Engineer: The target is an arthropod nucleoredoxin-like protein 2: MDSLAGNTLQKKNGDLIGAGQALKAVDVVGLYFSAEWCPPCRKFTVSLAEAYKDLKGKGKPFEVVFVSLDVSKEEMKTTMDEVHGDWLAVPFGDPLVPDLEQKYAVEVVPTLVIVKKSGEIITMEGRRDVSKKGAAAFDSWQQGKAATSESDDQ

The starting design is a 69-residue minibinder: LRRIKIAMDSPEDRRHGEIFSRAFEEVDAEIRREYGIKGPFPSREAEERVRRVVLARVAARHRAAIAAQ

This is the structural model for those sequences.
């Protein structure tokens, strides 16, 4: 079930925007499950932010939606302010958070699920793709493929 | 209760993940005893409320455990 349409997202500055409007021009969305209490999340967030900045600077139709598993609004804001890129987030406390966790069977943080705007999964291995390929991973994602391993095995 | 784990990509991440997962199991049991919770939750909302309480205590316990190292 694609639950992003009809939902509200927030910008890094806290302003609210409809998901349909925010994602109108993108082909690929990274659903980023993360939390401040997760030490490896901070390191991966830096890598993701670098790739995101590069892709947006090149005008690529890519967006990240942070799906926070933080335990307070204040912790969520702190990690967003400190290390996150200028991407979108699901507002703290929104039932979309557990909905997305369950829809994509997310059991681990950090997890980056790469989806088409429709919500169709391109790969569950976005963290590995970014860690190995950085911004270059986007070309594979736009073709509907993981950037690492699965492409190489064939 | 629906679980969440910390990724274990490196030896240091494995230590964090093991501490976190153990704390999750312990706190889940503690909260269930404190609240008198037996069996499945009556609604998703009830489960998510409890999960948030569990995660908050796990996060605090995990932070204290890694600070003691």
């Amino acid at each position: 079930m694609d639950s992003l349409a009809g939902n509200t997202l927030q910008k890094k500055n806290g302003d609210l925007i409809g998901a349909g409007q925010a994602l109108k021009a993108v082909d690929v969305v990274g659903l980023y499950f993360s939390a401040e209490w997760c030490p490896p999340c901070r390191k991966f967030t830096v890598s993701l932010a670098e790739a995101y900045k590069d892709l947006k600077g090149k005008g690529k139709p890519f967006e990240v939606v942070f799906v926070s598993l933080d335990v307070s609004k204040e912790e969520m804001k702190t990690t967003m302010d400190e290390v996150h890129g200028d991407w979108l987030a699901v507002p703290f406390g929104d039932p979309l958070v557990p909905d997305l966790e369950q829809k994509y069977a997310v059991e681990v943080v950090p997890t980056l699920v790469i989806v088409k705007k429709s919500g169709e999964i391109i790969t569950m291995e976005g963290r590995r793709d970014v860690s190995k390929k950085g911004a270059a991973a986007f070309d594979s994602w736009q073709q509907g493929k993981a950037a690492t391993s699965e492409s190489d095995d064939q | 209760l629906r679980r969440i784990k910390i990724a274990m990509d490196s030896p240091e991440d494995r230590r964090h993940g093991e501490i976190f997962s153990r704390a999750f199991e312990e706190v889940d049991a503690e909260i269930r005893r404190e609240y008198g919770i037996k069996g499945p939750f009556p609604s998703r909302e009830a489960e998510e409320r409890v999960r948030r309480v569990v995660l908050a205590r796990v996060a605090a316990r995990h932070r204290a455990a890694i600070a003691a190292q």

How does it sit?

Analyst: Every structure and outcome here comes from computation, with nothing measured in a lab. The binder's opening loop runs along target Glu107 to Val109, pairing backbones through Lys5 and Ala7. Its first helix lies against target Trp37, Pro39 and Pro40. Its second also reaches Val71 and Pro98, and forms salt bridges with target Glu36, Asp99 and Glu101.

Engineer: Call the best design so far the reference. Do the binder swaps Arg2Ala and Arg63Tyr together improve affinity?

Analyst: No, predicted affinity drops sharply. Loop residue Arg2 bridges to target Glu101 and touches Gln102, while alanine holds neither. In the second helix, Tyr63 only grazes target Glu36, arginine's former partner. Losing positive charge beside these acids probably hurts, though the swaps can't be separated.

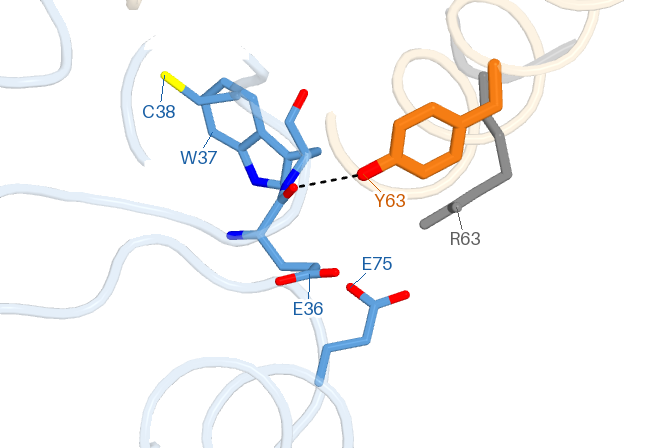
Arg63Tyr near target Glu36 and Trp37, with the old side chain gray, the new one orange and target residues blue. Throughout, dashed lines are the polar contacts of just the one model drawn; the text follows the consensus of the predictions, so the two can differ.

Engineer: Should Arg2Pro with Phe20Glu bind worse than the reference?

Analyst: Yes, far worse, and the prediction can't place the binder with confidence. Proline removes the charge facing target Glu101, and glutamate replaces a first-helix ring that rests on target Trp37. Either could be responsible.

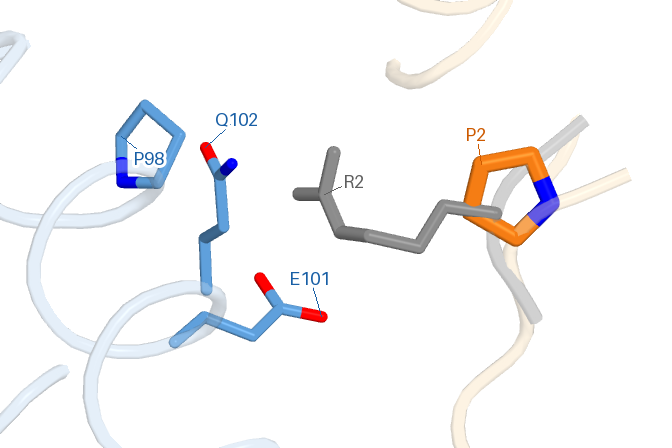
Arg2Pro near target Pro98, Glu101 and Gln102.

Engineer: Does Ile6Leu make the binder less sticky?

Analyst: No, it is predicted to be stickier, and becomes the reference. Both side chains reach from the loop to target Trp37, Cys38 and Pro40. Elsewhere, binder Arg44, Arg52 and Leu55 gain contact with target Pro98, Val71 and Trp37 respectively, while binder Ile4 leaves Trp37 and Asp13 leaves Pro40. Leucine branches farther from the backbone, which may let the second helix settle better.

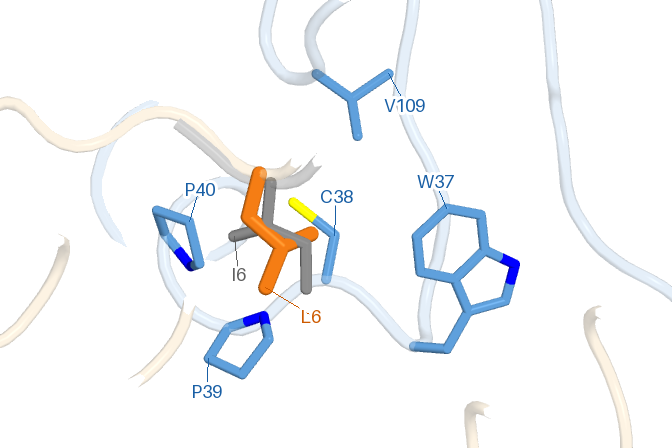
Ile6Leu beside target Trp37, Cys38 and Pro40.

Engineer: With Leu6 kept, is Arg44Phe better, worse or the same?

Analyst: Worse, by prediction. This second-helix position still touches target Pro98 and adds Gln102, but loses its salt bridge to Asp99. A neutral ring seems a poor trade for that charge pairing.

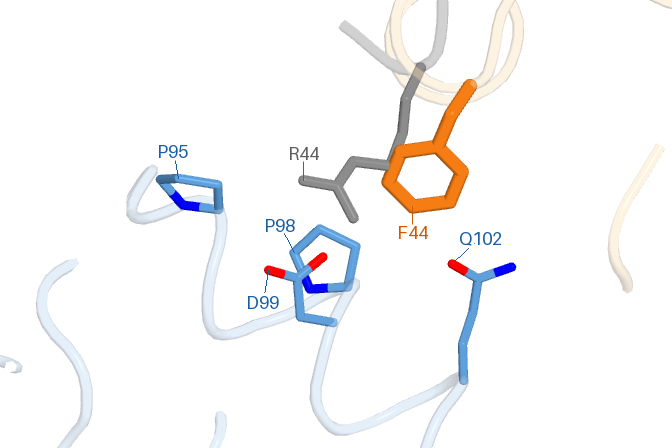
Arg44Phe near target Pro98, Asp99 and Gln102.

Engineer: Is Ile4Lys a tighter or a looser binder?

Analyst: Much looser, as modelled. Ile4 nestles against target Leu69, Glu107, Val108 and Val109. Lysine loses both valines and bridges to target Glu101, while binder Arg2 loses its own bridge there. Charge appears to suit this greasy site badly.

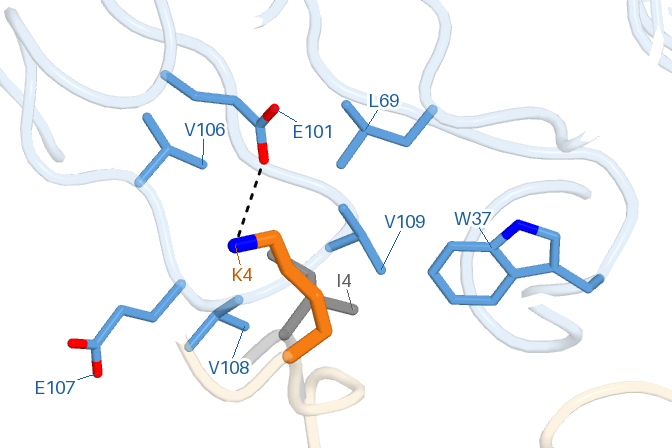
Ile4Lys among target Leu69, Glu101, Val108 and Val109.

Engineer: Will the target be held less tightly after Arg51Lys?

Analyst: Yes, the predicted hold is weaker. Lysine keeps the second helix's bridge to target Glu101, but binder Arg2 loses that partner and Ile4 slips off target Val108 and Val109. Arginine's broader, longer tip may help organize this corner.

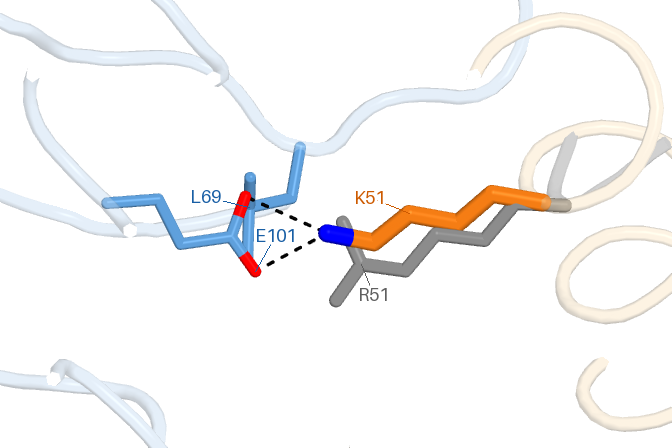
Arg51Lys near target Leu69 and Glu101.

Engineer: Does Gly17Asp with Arg52Gln improve affinity?

Analyst: No, computed affinity falls. First-helix position 17 has no lasting target contact either way. Arg52 lies on target Val71 and Phe92, and the shorter glutamine loses both. That may explain it, although aspartate could also disturb its helix.

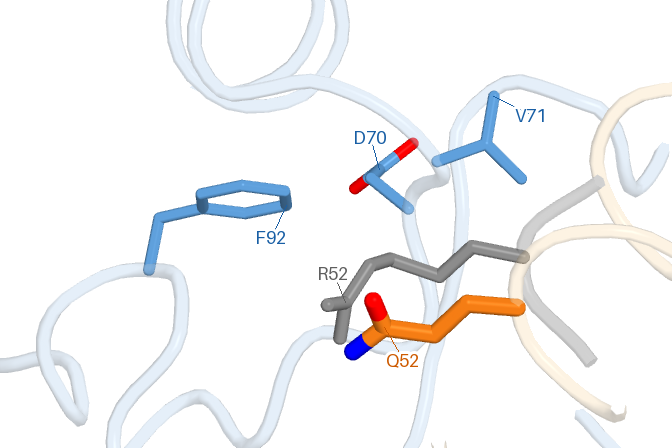
Arg52Gln near target Asp70, Val71 and Phe92.

Engineer: Should Lys5Arg bind worse than the reference?

Analyst: No, it should bind about equally, so Lys5 stays. The backbone hydrogen bonds to target Glu107 and Val109 persist, and a new salt bridge to Glu107 brings no clear benefit.

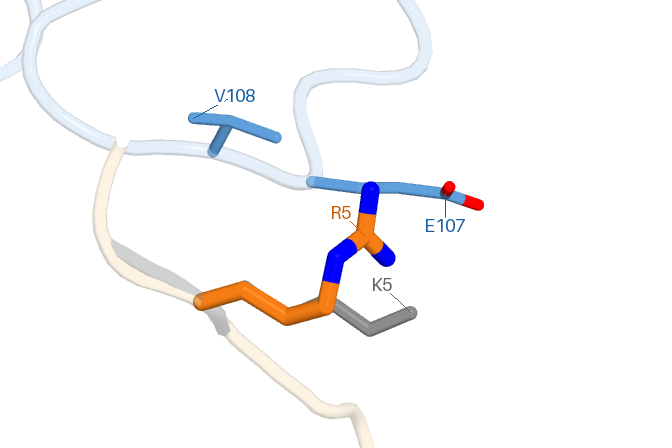
Lys5Arg beside target Glu107 and Val108.

Engineer: Is the binder less sticky with Lys5Phe?

Analyst: No, it is predicted to be about as sticky, and the reference stands. The ring leans on target Glu107 with the backbone bonds intact. The main chain seems to do most of the work here.

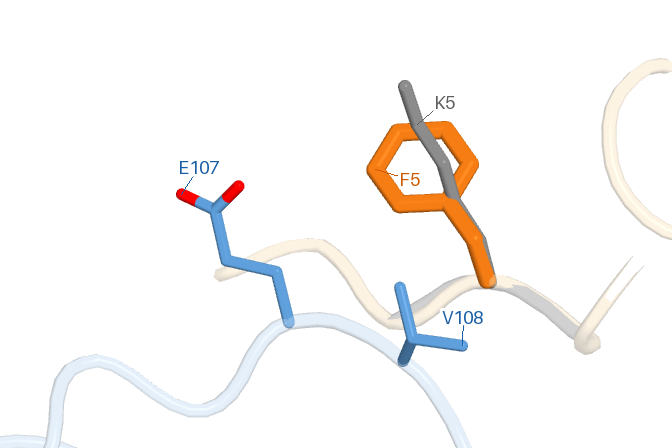
Lys5Phe beside target Glu107 and Val108.

Engineer: Is Lys5Ile with Arg51Val better, worse or the same?

Analyst: Far worse in the prediction. Ile5 keeps the backbone pairing and touches target Val108, but Val51 gives up the bridge to Glu101, and binder Ile4 again leaves the target's valines. The earlier swaps make position 51 the likelier cause, without proving it.

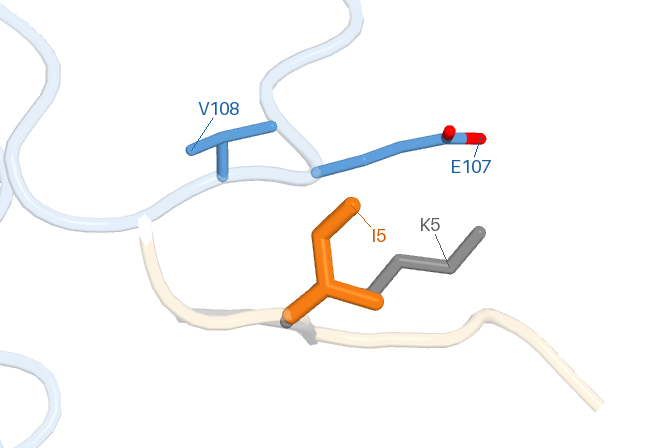
Lys5Ile beside target Glu107 and Val108.

Engineer: Is Ala7Ser tighter or looser?

Analyst: Neither; expected affinity roughly matches the reference, which keeps Ala7. Serine preserves the backbone hydrogen bond to target Val109, and its hydroxyl finds no steady target partner.

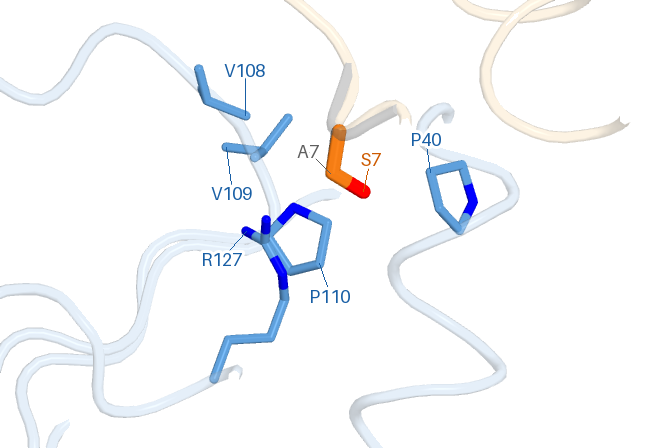
Ala7Ser near target Pro40, Val109 and Pro110.

Engineer: Will Ile4Ala with Glu48Asp hold the target less tightly?

Analyst: No, about as tightly in the prediction, so neither is adopted. Ala4 gives up isoleucine's packing and merely brushes target Trp37 and Glu107. In the second helix, Asp48 scarcely reaches target Pro98, where glutamate rests. Binder Lys5 gains a bridge to target Glu107 and contact with Val108, which may compensate.

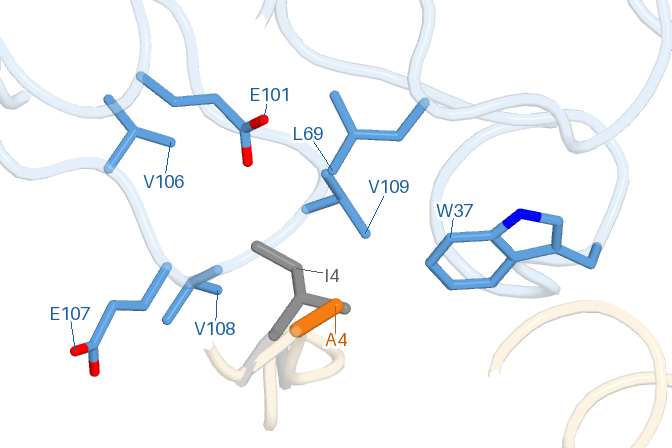
Ile4Ala among target Trp37, Leu69, Glu107 and Val109.

Engineer: Does Ile4Tyr improve affinity?

Analyst: No, modelled affinity drops steeply. Tyrosine touches target Trp37, Leu69 and Val109 and hydrogen-bonds to Glu101. However, binder Arg51 loses its Glu101 bridge, and Glu48 and Arg52 leave target Pro98 and Val71. The large, polar-tipped ring may crowd the second helix.

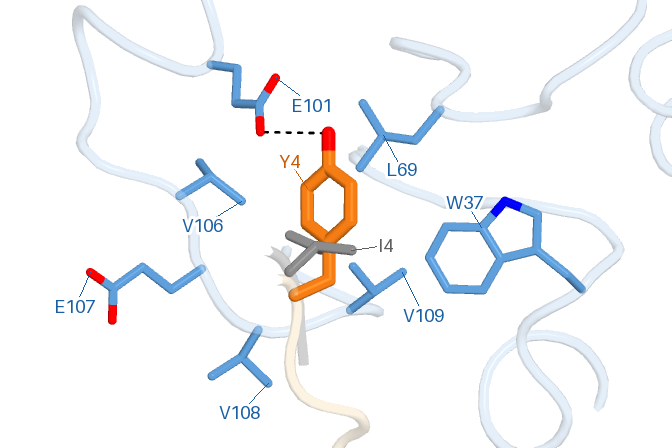
Ile4Tyr among target Trp37, Leu69, Glu101 and Val109.

Engineer: Should Asp9Tyr with Leu55Trp bind worse than the reference?

Analyst: Yes, it should bind far worse. In the loop, Tyr9 trades a salt bridge with target Arg127 for a hydrogen bond and packing there, plus contact with Pro110. Trp55 meets target Trp37 as leucine does, but binder Arg52 leaves target Val71. Lost charge, added bulk or both could be the cause.

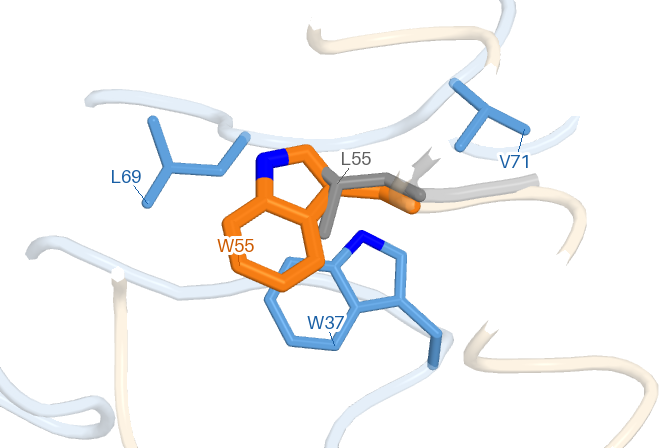
Leu55Trp near target Trp37, Leu69 and Val71.

Engineer: Does Ile4Asn make the binder less sticky?

Analyst: Yes, much less, as computed. Asparagine touches target Trp37 and hydrogen-bonds to the Glu107 backbone, but abandons Leu69 and the valines. Binder Lys5 gains the same contacts as with Ala4, so those alone can't rescue a design. Burying a polar group here may cost more than leaving a gap.

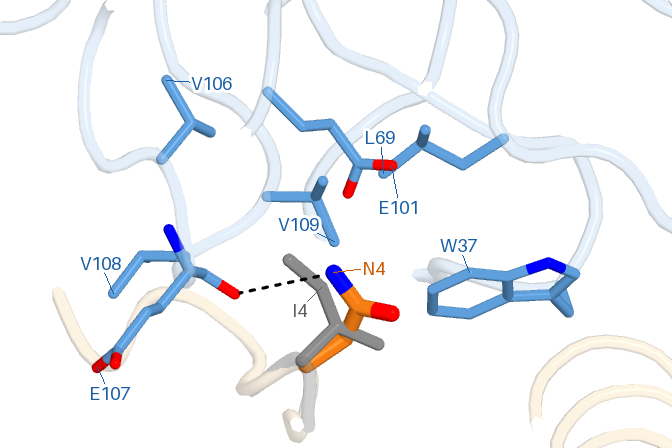
Ile4Asn among target Trp37, Leu69 and Glu107.

Engineer: Is Met8Gly with Ala23Leu better, worse or the same?

Analyst: Better, by prediction, and it becomes the reference. Neither loop position 8 nor first-helix position 23 steadily touches the target, before or after, so contacts don't explain the gain. Glycine might ease the loop's turn, or leucine might firm up the fold.

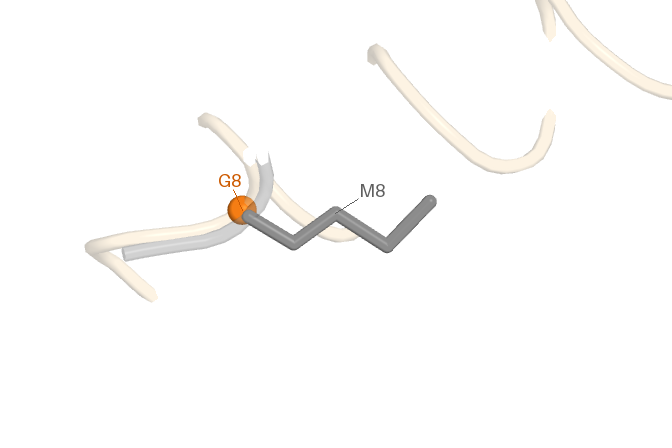
Met8Gly, with no target residue close enough to draw.

Engineer: Which design is best overall?

Analyst: The one carrying Ile6Leu, Met8Gly and Ala23Leu, with a confidently modelled interface and far better predicted binding than the start: LRRIKLAGDSPEDRRHGEIFSRLFEEVDAEIRREYGIKGPFPSREAEERVRRVVLARVAARHRAAIAAQ

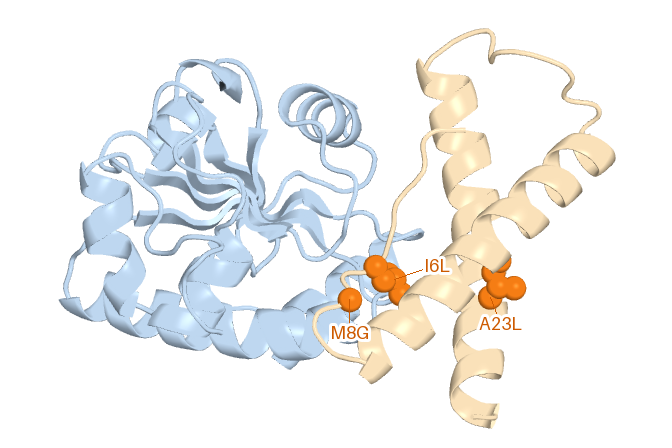
The final complex, with the target pale blue, the binder pale orange and side chains changed from the start as orange spheres.

Engineer: What does this target want from a binder?

Analyst: The predictions favor a loop whose backbone pairs with target Glu107 and Val109 through binder positions 5 and 7, where the side chains have some freedom. They prefer leucine at 6, against target Trp37, Cys38 and Pro40. Position 4 suits a modest nonpolar side chain: isoleucine, or possibly alanine, but not lysine, asparagine or tyrosine.

They also favor arginine at binder positions 44 and 51, facing target Asp99 and Glu101. On evidence from paired swaps only, they support keeping binder Arg2, Asp9 and Arg52, with Phe20 and Leu55 on target Trp37, and adopting Gly8 with Leu23. Avoid stripping charge from the established salt bridges, or adding a contact that displaces its neighbors.